An antibody Fv against a Pam3 gp18 domain protein

The starting design is an antibody Fv, modelled with loops from both its heavy chain (HC) and light chain (LC) resting on a cyanophage baseplate Pam3 plug gp18 domain-containing protein from Alcaligenaceae. Every structure here is computed, and every change in binding is a prediction rather than a measurement.

Target sequence: MRQIPLSLDPNQSLGVVLGGQNCKIRLAQRSTGLYLDLFVNDAPVVQSVLCRDRVKIVRGEHLGFVGELVFIDRFGRLDPDYSGLTGRFALVYIEAHEL

Starting design: VH: EVQLVQSGAEVKKPGASVKVSCKASGYTFTRMAIHWVRQAPGQGLEWIGYIDPGRGTATYARKFQGRVTMTADTSTSTVYMELSSLRSEDTAVYYCARNNVYFSPGFAYWGQGTLVTVSS VL: DVQVTQSPSSLSASVGDRVTITCRSSQSLSEQDIINDLSWYLHKPGKAPQLLIYEASNRASGVPDRFSGSGSGTDFTLTISSLQPEDFATYYCQQNWDDTWTFGQGTKVEIK

Computed backbone of the complex, before any changes:
Amino acid sequence: MRQIPLSLDPNQSLGVVLGGQNCKIRLAQRSTGLYLDLFVNDAPVVQSVLCRDRVKIVRGEHLGFVGELVFIDRFGRLDPDYSGLTGRFALVYIEAHEL
Amino acid sequence: EVQLVQSGAEVKKPGASVKVSCKASGYTFTRMAIHWVRQAPGQGLEWIGYIDPGRGTATYARKFQGRVTMTADTSTSTVYMELSSLRSEDTAVYYCARNNVYFSPGFAYWGQGTLVTVSS
Amino acid sequence: DVQVTQSPSSLSASVGDRVTITCRSSQSLSEQDIINDLSWYLHKPGKAPQLLIYEASNRASGVPDRFSGSGSGTDFTLTISSLQPEDFATYYCQQNWDDTWTFGQGTKVEIK
Repeated sequence: MRQIPLSLDPNQSLGVVLGGQNCKIRLAQRSTGLYLDLFVNDAPVVQSVLCRDRVKIVRGEHLGFVGELVFIDRFGRLDPDYSGLTGRFALVYIEAHEL
Repeated sequence: EVQLVQSGAEVKKPGASVKVSCKASGYTFTRMAIHWVRQAPGQGLEWIGYIDPGRGTATYARKFQGRVTMTADTSTSTVYMELSSLRSEDTAVYYCARNNVYFSPGFAYWGQGTLVTVSS
Repeated sequence: DVQVTQSPSSLSASVGDRVTITCRSSQSLSEQDIINDLSWYLHKPGKAPQLLIYEASNRASGVPDRFSGSGSGTDFTLTISSLQPEDFATYYCQQNWDDTWTFGQGTKVEIK
């Protein structure tokens, strides 16, 4: 498992290499929760996925992404929000062989 | 070295409130939750709740909702647990505790305990 | 709320015995096969509880090899392979699946 470093911004975008894949992740805080977009080599894989604690974000080998993304609340079982993204709420990449 | 040091024993009357402190050291205070657990005489361990010290938000066990308030002071690295409307059944040793490591739910670090006695 | 129930409530044993304690939860604690939400503690009167096992099977730092944890889903086991004099205590399992940290009722291990 590898933690992806985030900022406290309610809207953020980052580039990261995950399992050899050139990824772009966008996070957007809305009133209903924190939402994630994933792009691999500039192609969308998932868009506007509601992030929930310990719930797989991608959920499919057929989506053009090797591995998985999940938020983990390090303190409890709450769904992530932007105010905890540098500590409490960890975005984790799980390698395909670890699934 | 991680340490949790609690305030001293308290004697209270029914209907009063008690505020127990837990001073944390040996780690970055805002990066870990602090939990509160109690044990009444002849009883098992009972979880009360936890606080996120960086955000100042808390989650309480259903049994204690409405009677418990947890707060944190980041300038002193201290959390407080206040229990109101005390009854004789609230006589117990109260512990603060911290989770083990990243992504781990177990409480590896415990305060020394604070005896709270509620008697007429 | 998730409930956890320990078995037995108490037992008598001698130094050197193998002891097994079970913990059953009302719901599966192995969500997405990533993390088991179960821990085991040792507690002696007048002392703070001591974490023995976290994530069902991982031994906490400084805990002797005679302590082992196993299980997943709803059924979990703590095993003490050879009891020592310092192991006579009350043992608790704990779950944290639903943002509550509920303890089992405890298992008292007494000297025979």

Residues are numbered sequentially along each chain, not by an antibody scheme. HC Ala33, Tyr50 and Asp52 gather around target Phe75, which sits in a loop, while HC Phe103 lies against the target's strand residues Ile72, Ala90 and Val92. Charges pair up around these contacts: HC Asp52 with target Arg88, HC Arg55 with target Asp81, and LC Asp37 with target Arg54 and Arg77. Each candidate makes one substitution in the running best, initially this design, and is compared with it.

What follows from changing LC Ile35 to Phe, at a CDR-L1 position that only grazes target Arg54 and Ile72? Predicted affinity increases, and the candidate becomes the running best. The ring packs against both residues and target Val70, probably filling space that isoleucine leaves open. Elsewhere, LC Ile34 reaches target Leu99 and the LC Asn96 backbone gains a hydrogen bond to target Arg77.

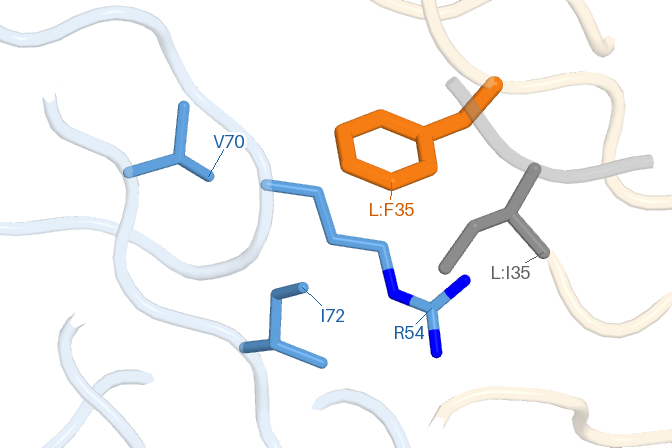
LC Ile35 to Phe beside target Arg54, Val70 and Ile72, with the old side chain gray, the new one orange and target residues blue. Only one of the repeated predictions is pictured each time, with dashes for its possible hydrogen bonds; the text follows the consensus of the predictions, so the two can differ.

HC Phe103, in CDR-H3, rests on target Ile72, Arg74, Ala90 and Val92. How does HC Phe103 to Leu fare? The substitution is predicted to be neutral, and Phe stays. Leucine keeps only the contacts with target Arg74 and Val92, which suggests that a hydrophobic side chain can serve here without covering the whole patch.

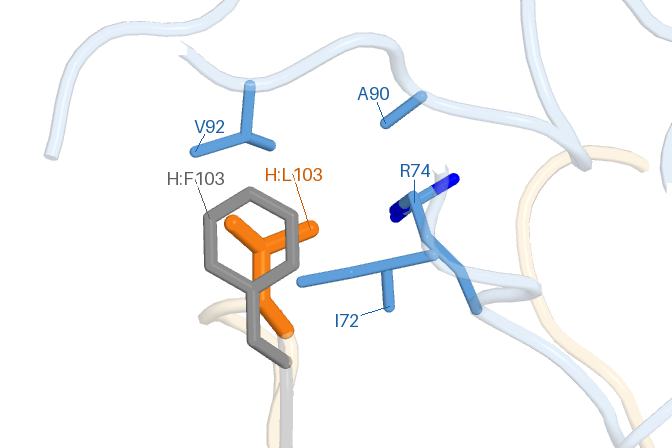
HC Phe103 to Leu, with target Ile72, Arg74, Ala90 and Val92.

In CDR-H1, the methyl group of HC Ala33 touches target Phe75. What does HC Ala33 to Gly do? Computed binding goes up, and Gly is carried forward. Glycine hardly meets the ring, but HC His35 now hydrogen-bonds to the backbone of target Phe75, and several CDR-L1 contacts rearrange. Removing the methyl may let the target loop settle closer, so that less contact at one position allows more nearby.

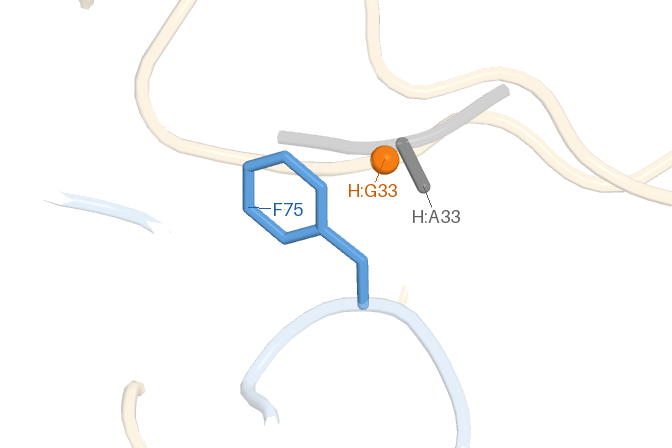
HC Ala33 to Gly, next to target Phe75.

What about HC Pro53 to Leu, where the CDR-H2 proline just brushes target Phe75? This candidate ranks far lower and is set aside. It cannot be placed reliably on the target, so there are no new contacts to read. Proline restricts the backbone, and it may hold this loop in the shape that its neighbours need.

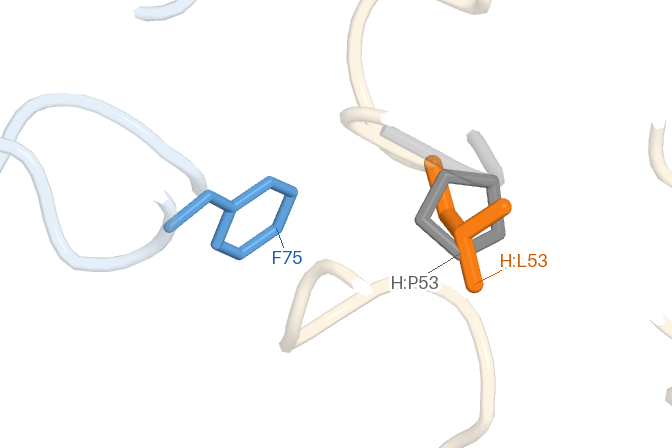
HC Pro53 to Leu near target Phe75, with the variant laid onto the earlier design's pose.

HC Arg55, also in CDR-H2, forms a salt bridge with target Asp81 and a hydrogen bond with target Ser83, but lies near the like charge of target Arg88. Does HC Arg55 to Lys make a difference? Predicted affinity is essentially unchanged, and Arg remains. Lysine loses the salt bridge, bonds to both the side chain and backbone of target Ser83, and no longer sits close to target Arg88. The lost attraction and eased repulsion may roughly cancel.

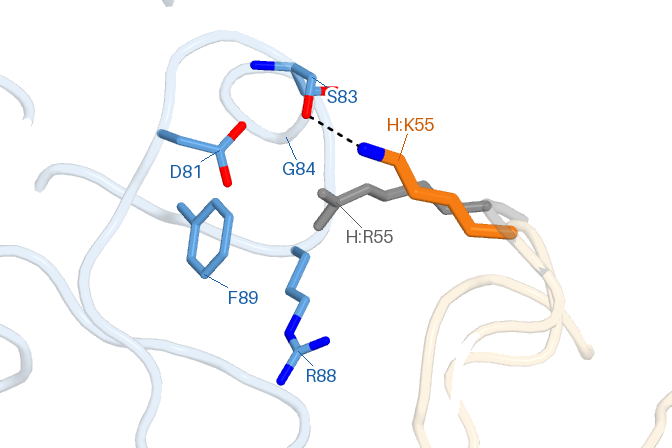
HC Arg55 to Lys, among target Asp81, Ser83, Gly84, Arg88 and Phe89.

HC Gly106 in CDR-H3 makes no lasting contact with the target. Where does HC Gly106 to Ser rank? It ranks higher and becomes the running best. Serine makes no steady contact either. In CDR-L1, LC Glu31 takes over from LC Asp33 in pairing with target Arg77, and LC Gln32 regains contacts while LC Ile34 loses some. These exchanges do not clearly explain the gain, though replacing a flexible glycine might steady CDR-H3.

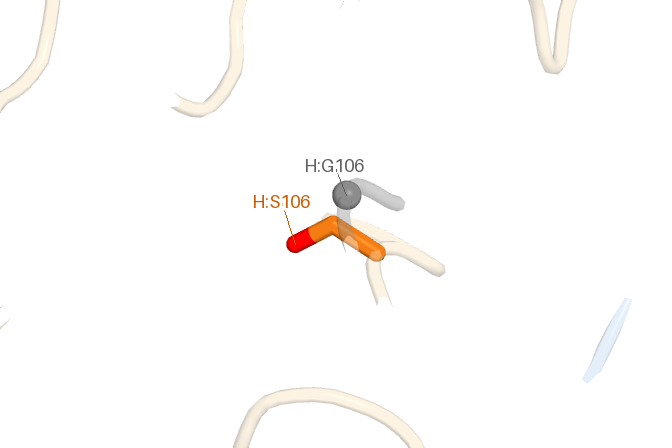
HC Gly106 to Ser, with no target residue close enough to be drawn.

LC Asn96 in CDR-L3 hydrogen-bonds to target Arg77 through its backbone. What is the effect of LC Asn96 to Leu? It is predicted to impair binding, so Asn is kept. Leucine packs against target Arg77, but that arginine loses both the backbone bond and its salt bridge with LC Glu31. Nonpolar contact seems a poor exchange for polar partners around this charged group, even with LC Asp33 pairing up again.

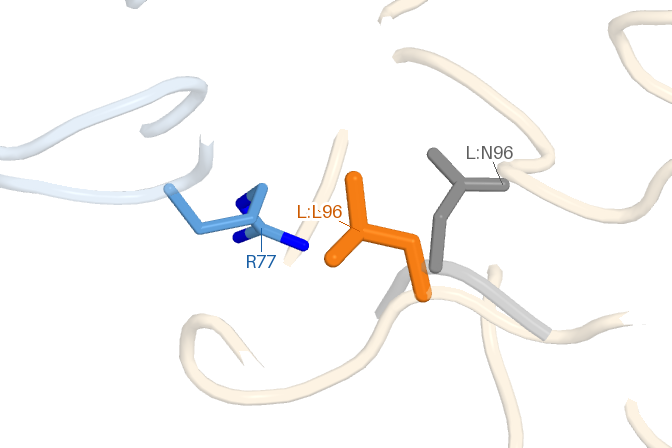
LC Asn96 to Leu, beside target Arg77.

In CDR-H2, HC Asp52 lies against target Phe75 and forms a salt bridge with target Arg88. Which way does HC Asp52 to Trp move the prediction? Computed binding goes down, and the running best stands. Tryptophan spreads over target Phe75, Gly84 and Arg88 but carries no negative charge. The added packing apparently fails to repay the lost salt bridge.

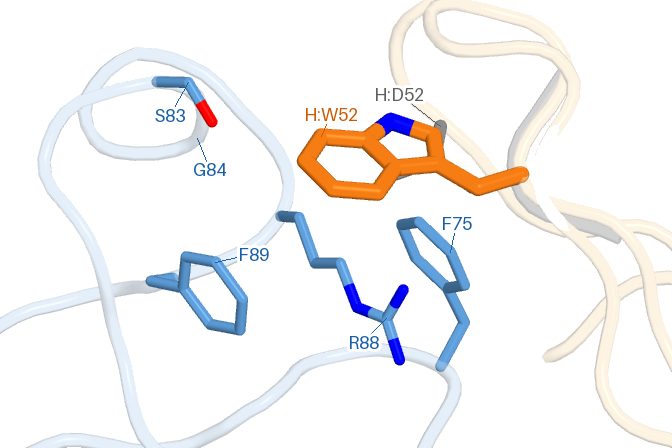
HC Asp52 to Trp, with target Phe75, Ser83, Gly84, Arg88 and Phe89.

LC Ile34 in CDR-L1 nestles against target Lys56, Ile94 and Leu99. What comes of LC Ile34 to Asp? Predicted affinity decreases sharply, and Ile stays. Aspartate makes hydrogen bonds with the backbone of target Arg54 and Lys56 and a salt bridge with target Arg59, but it leaves the two hydrophobic residues. Across the interface, HC Asp52 and Arg55 both lose their salt bridges. A charge here probably shifts the whole pose, costing more than the new bonds return.

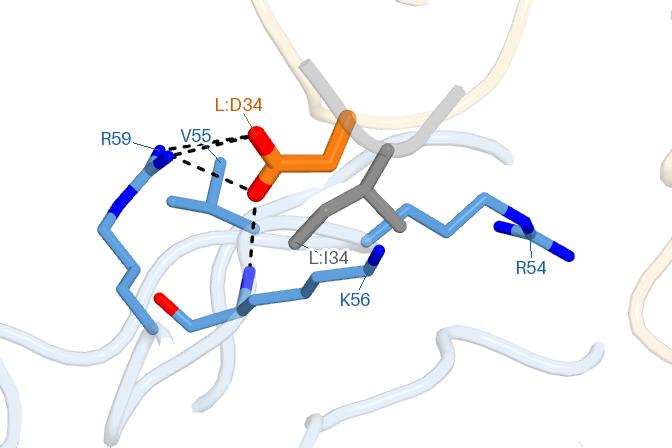
LC Ile34 to Asp near target Arg54, Val55, Lys56 and Arg59, with the old binder laid onto the new pose.

In the running best, HC Phe103 touches target Met1, Ile72, Arg74, Ala90 and Val92, and its backbone bonds to target Arg54. How does HC Phe103 to Trp compare? The two rank about level, so Phe is retained. Tryptophan keeps the backbone bond and the packing with target Met1, Ile72 and Val92. Taken with the leucine result, this suggests a patch that accepts hydrophobic side chains of quite different sizes.

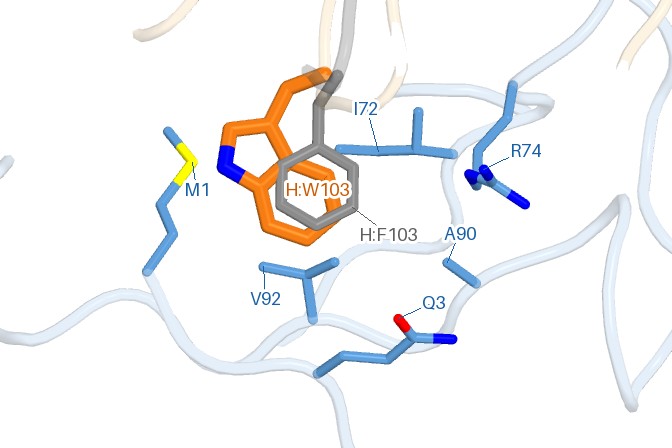
HC Phe103 to Trp, with target Met1, Gln3, Ile72, Arg74, Ala90 and Val92.

What happens with HC Gly33 to Ile, given that the glycine makes only faint contact with target Phe75? The substitution is predicted to be strongly deleterious and is dropped. No dependable bound arrangement emerges. The order at this position, Gly above Ala and Ile far below Gly, fits the idea that side-chain bulk takes room needed by the target's ring.

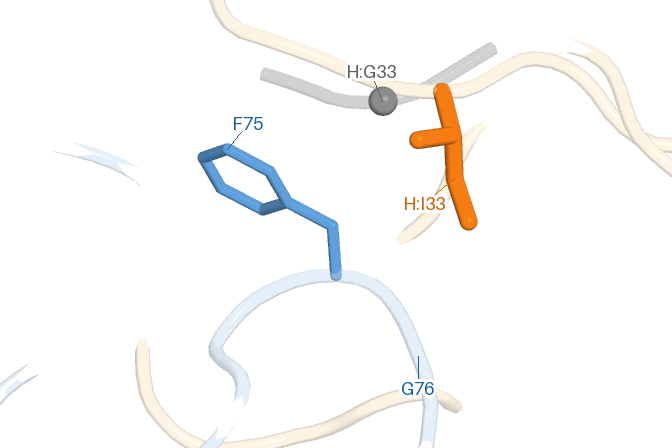
HC Gly33 to Ile, near target Phe75 and Gly76.

HC Asp52 still contacts target Phe75 and pairs with target Arg88. What does HC Asp52 to Phe bring? Computed binding goes down steeply, and Asp remains. The modelled placement is too uncertain to interpret. Both aromatic replacements remove the charge that faces target Arg88, a plausible shared cause, but the contacts do not explain why Phe fares worse than the larger Trp.

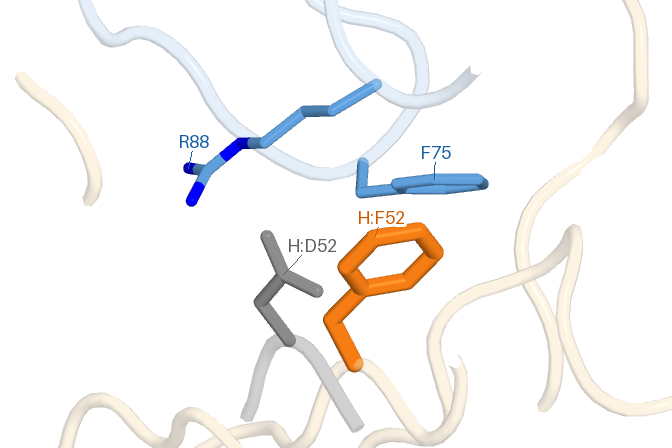
HC Asp52 to Phe, beside target Phe75 and Arg88.

HC Pro105 in CDR-H3 leans on target Arg54. How does the design respond to HC Pro105 to Trp? The candidate ranks far below the running best and is not kept. Tryptophan packs against target Arg54 and Ile72 and bonds to the backbone of target Asp73, yet target Arg77 loses its links to LC Asp37 and Asn96. The added bulk, or the loss of proline's rigidity, likely disturbs the site that holds this arginine.

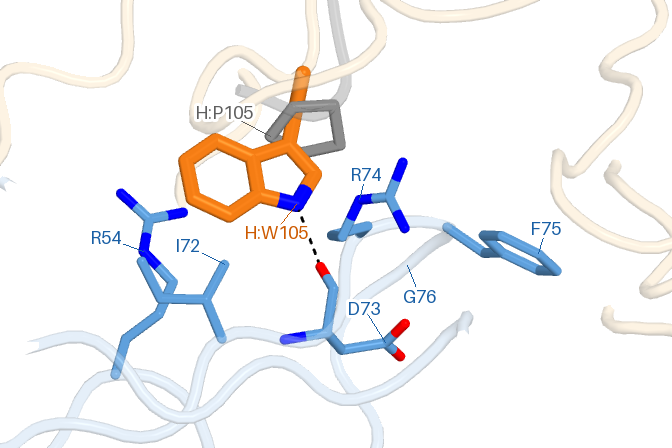
HC Pro105 to Trp, with target Arg54 and the stretch from Ile72 to Gly76.

Does HC Met32 to Val matter, when this CDR-H1 methionine only skims target Arg74 and Phe75? It is predicted to impair binding severely, so Met stays. Valine still skims target Phe75, and LC Gln32 loses a hydrogen bond to the backbone of target Lys56. Such small changes do not account for so large a drop; methionine may support its loop from within the antibody.

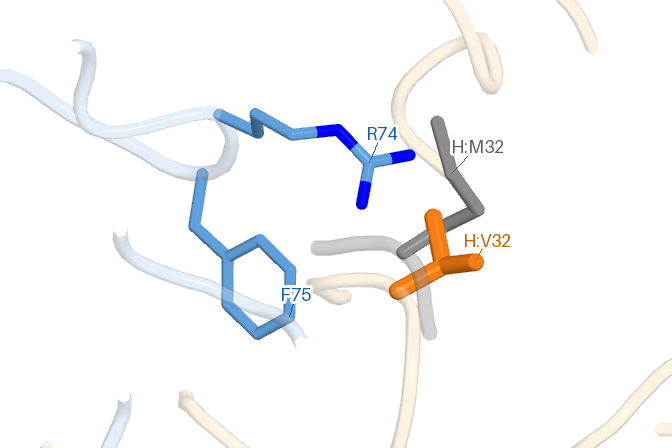
HC Met32 to Val, near target Arg74 and Phe75.

LC Trp101 in CDR-L3 sits against target Gly76. What is the result of LC Trp101 to Ile? Predicted affinity decreases, and Trp is kept. Isoleucine has no stable contact with the target, although HC Val101 and Pro105 pick up contacts nearby. Because glycine offers no side chain, it probably takes a long, broad ring to reach the target's backbone here.

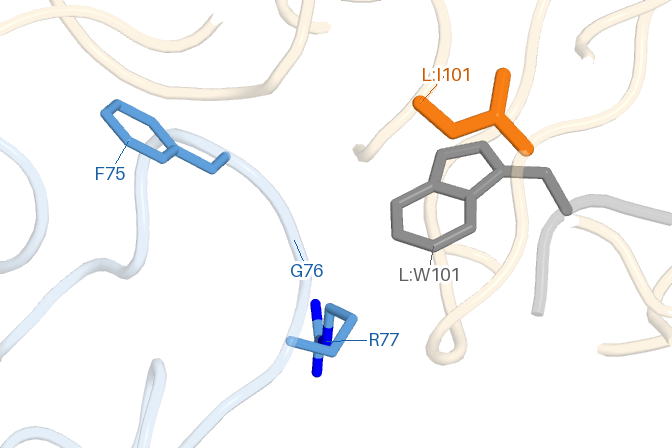
LC Trp101 to Ile, with target Phe75, Gly76 and Arg77.

HC Asn100 in CDR-H3 has no persistent partner on the target. How does HC Asn100 to Pro turn out? It is predicted to improve binding and joins the running best. Proline packs against target Arg74. That contact may be responsible, and the ring may also stiffen the loop in a shape suited to the target.

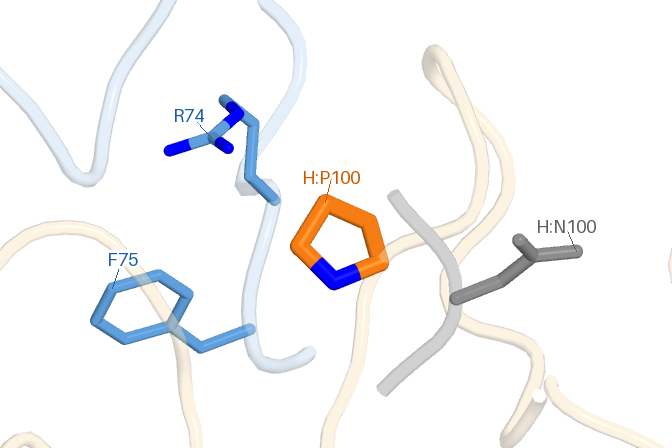
HC Asn100 to Pro, beside target Arg74 and Phe75.

HC Tyr50 in CDR-H2 packs against target Phe75, Gly76 and Arg88 and hydrogen-bonds to that arginine. What changes with HC Tyr50 to Phe? The candidate ranks lower, and Tyr stays. The ring keeps its packing, but the bond to target Arg88 disappears, as does the one from LC Asn96 to target Arg77. The two side chains differ only by a hydroxyl, so its hydrogen bonding is the likely explanation.

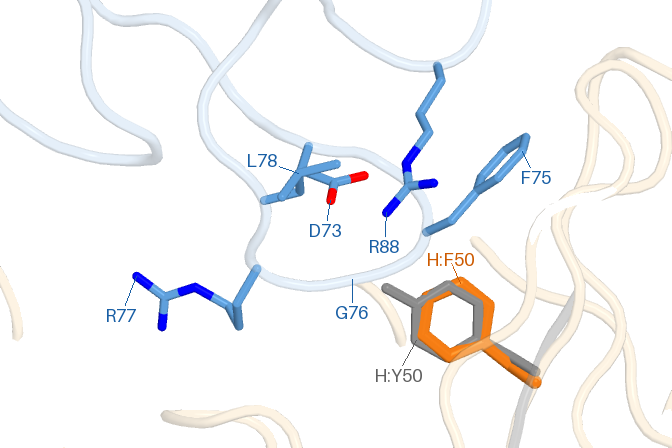
HC Tyr50 to Phe, with target residues including Phe75, Gly76, Arg77 and Arg88.

The best design overall carries LC Ile35 to Phe, HC Ala33 to Gly, HC Gly106 to Ser and HC Asn100 to Pro. It ranks far higher than the start, and its interface is predicted with confidence.

Final design: VH: EVQLVQSGAEVKKPGASVKVSCKASGYTFTRMGIHWVRQAPGQGLEWIGYIDPGRGTATYARKFQGRVTMTADTSTSTVYMELSSLRSEDTAVYYCARNPVYFSPSFAYWGQGTLVTVSS VL: DVQVTQSPSSLSASVGDRVTITCRSSQSLSEQDIFNDLSWYLHKPGKAPQLLIYEASNRASGVPDRFSGSGSGTDFTLTISSLQPEDFATYYCQQNWDDTWTFGQGTKVEIK

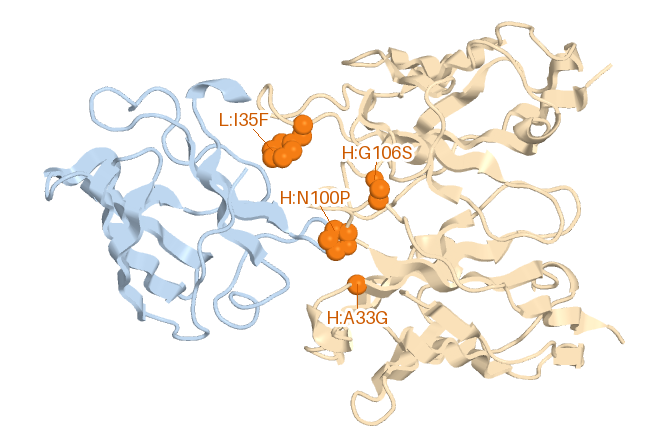
The whole final complex, with the target pale blue, the binder pale orange and the side chains that differ from the start as orange spheres.

The predictions favor a binder that closely encloses the target loop from Arg74 to Arg77. Around target Phe75, that means Gly at HC 33 to leave room, with HC His35 and Asn99 bonding to the target backbone. Pro at HC 100 meets target Arg74, and the broad ring of LC Trp101 meets target Gly76. The neighbouring arginines appear best served by acidic and polar partners: HC Asp52 and the HC Tyr50 hydroxyl for target Arg88, and LC Glu31, LC Asp37 and the CDR-L3 backbone for target Arg77.

On the target's strands, the predictions favor hydrophobic side chains: Phe at LC 35, Ile at LC 34, and Phe, Leu or Trp at HC 103. HC 55 accepts either Arg or Lys. They also favor HC Met32, Pro53 and Ser106, despite little or no direct contact. What they argue against is bulk at HC 33 or 105, an aromatic ring at HC 52, a negative charge at LC 34, and extra packing that comes at the cost of the polar bonds to target Arg77 and Arg88.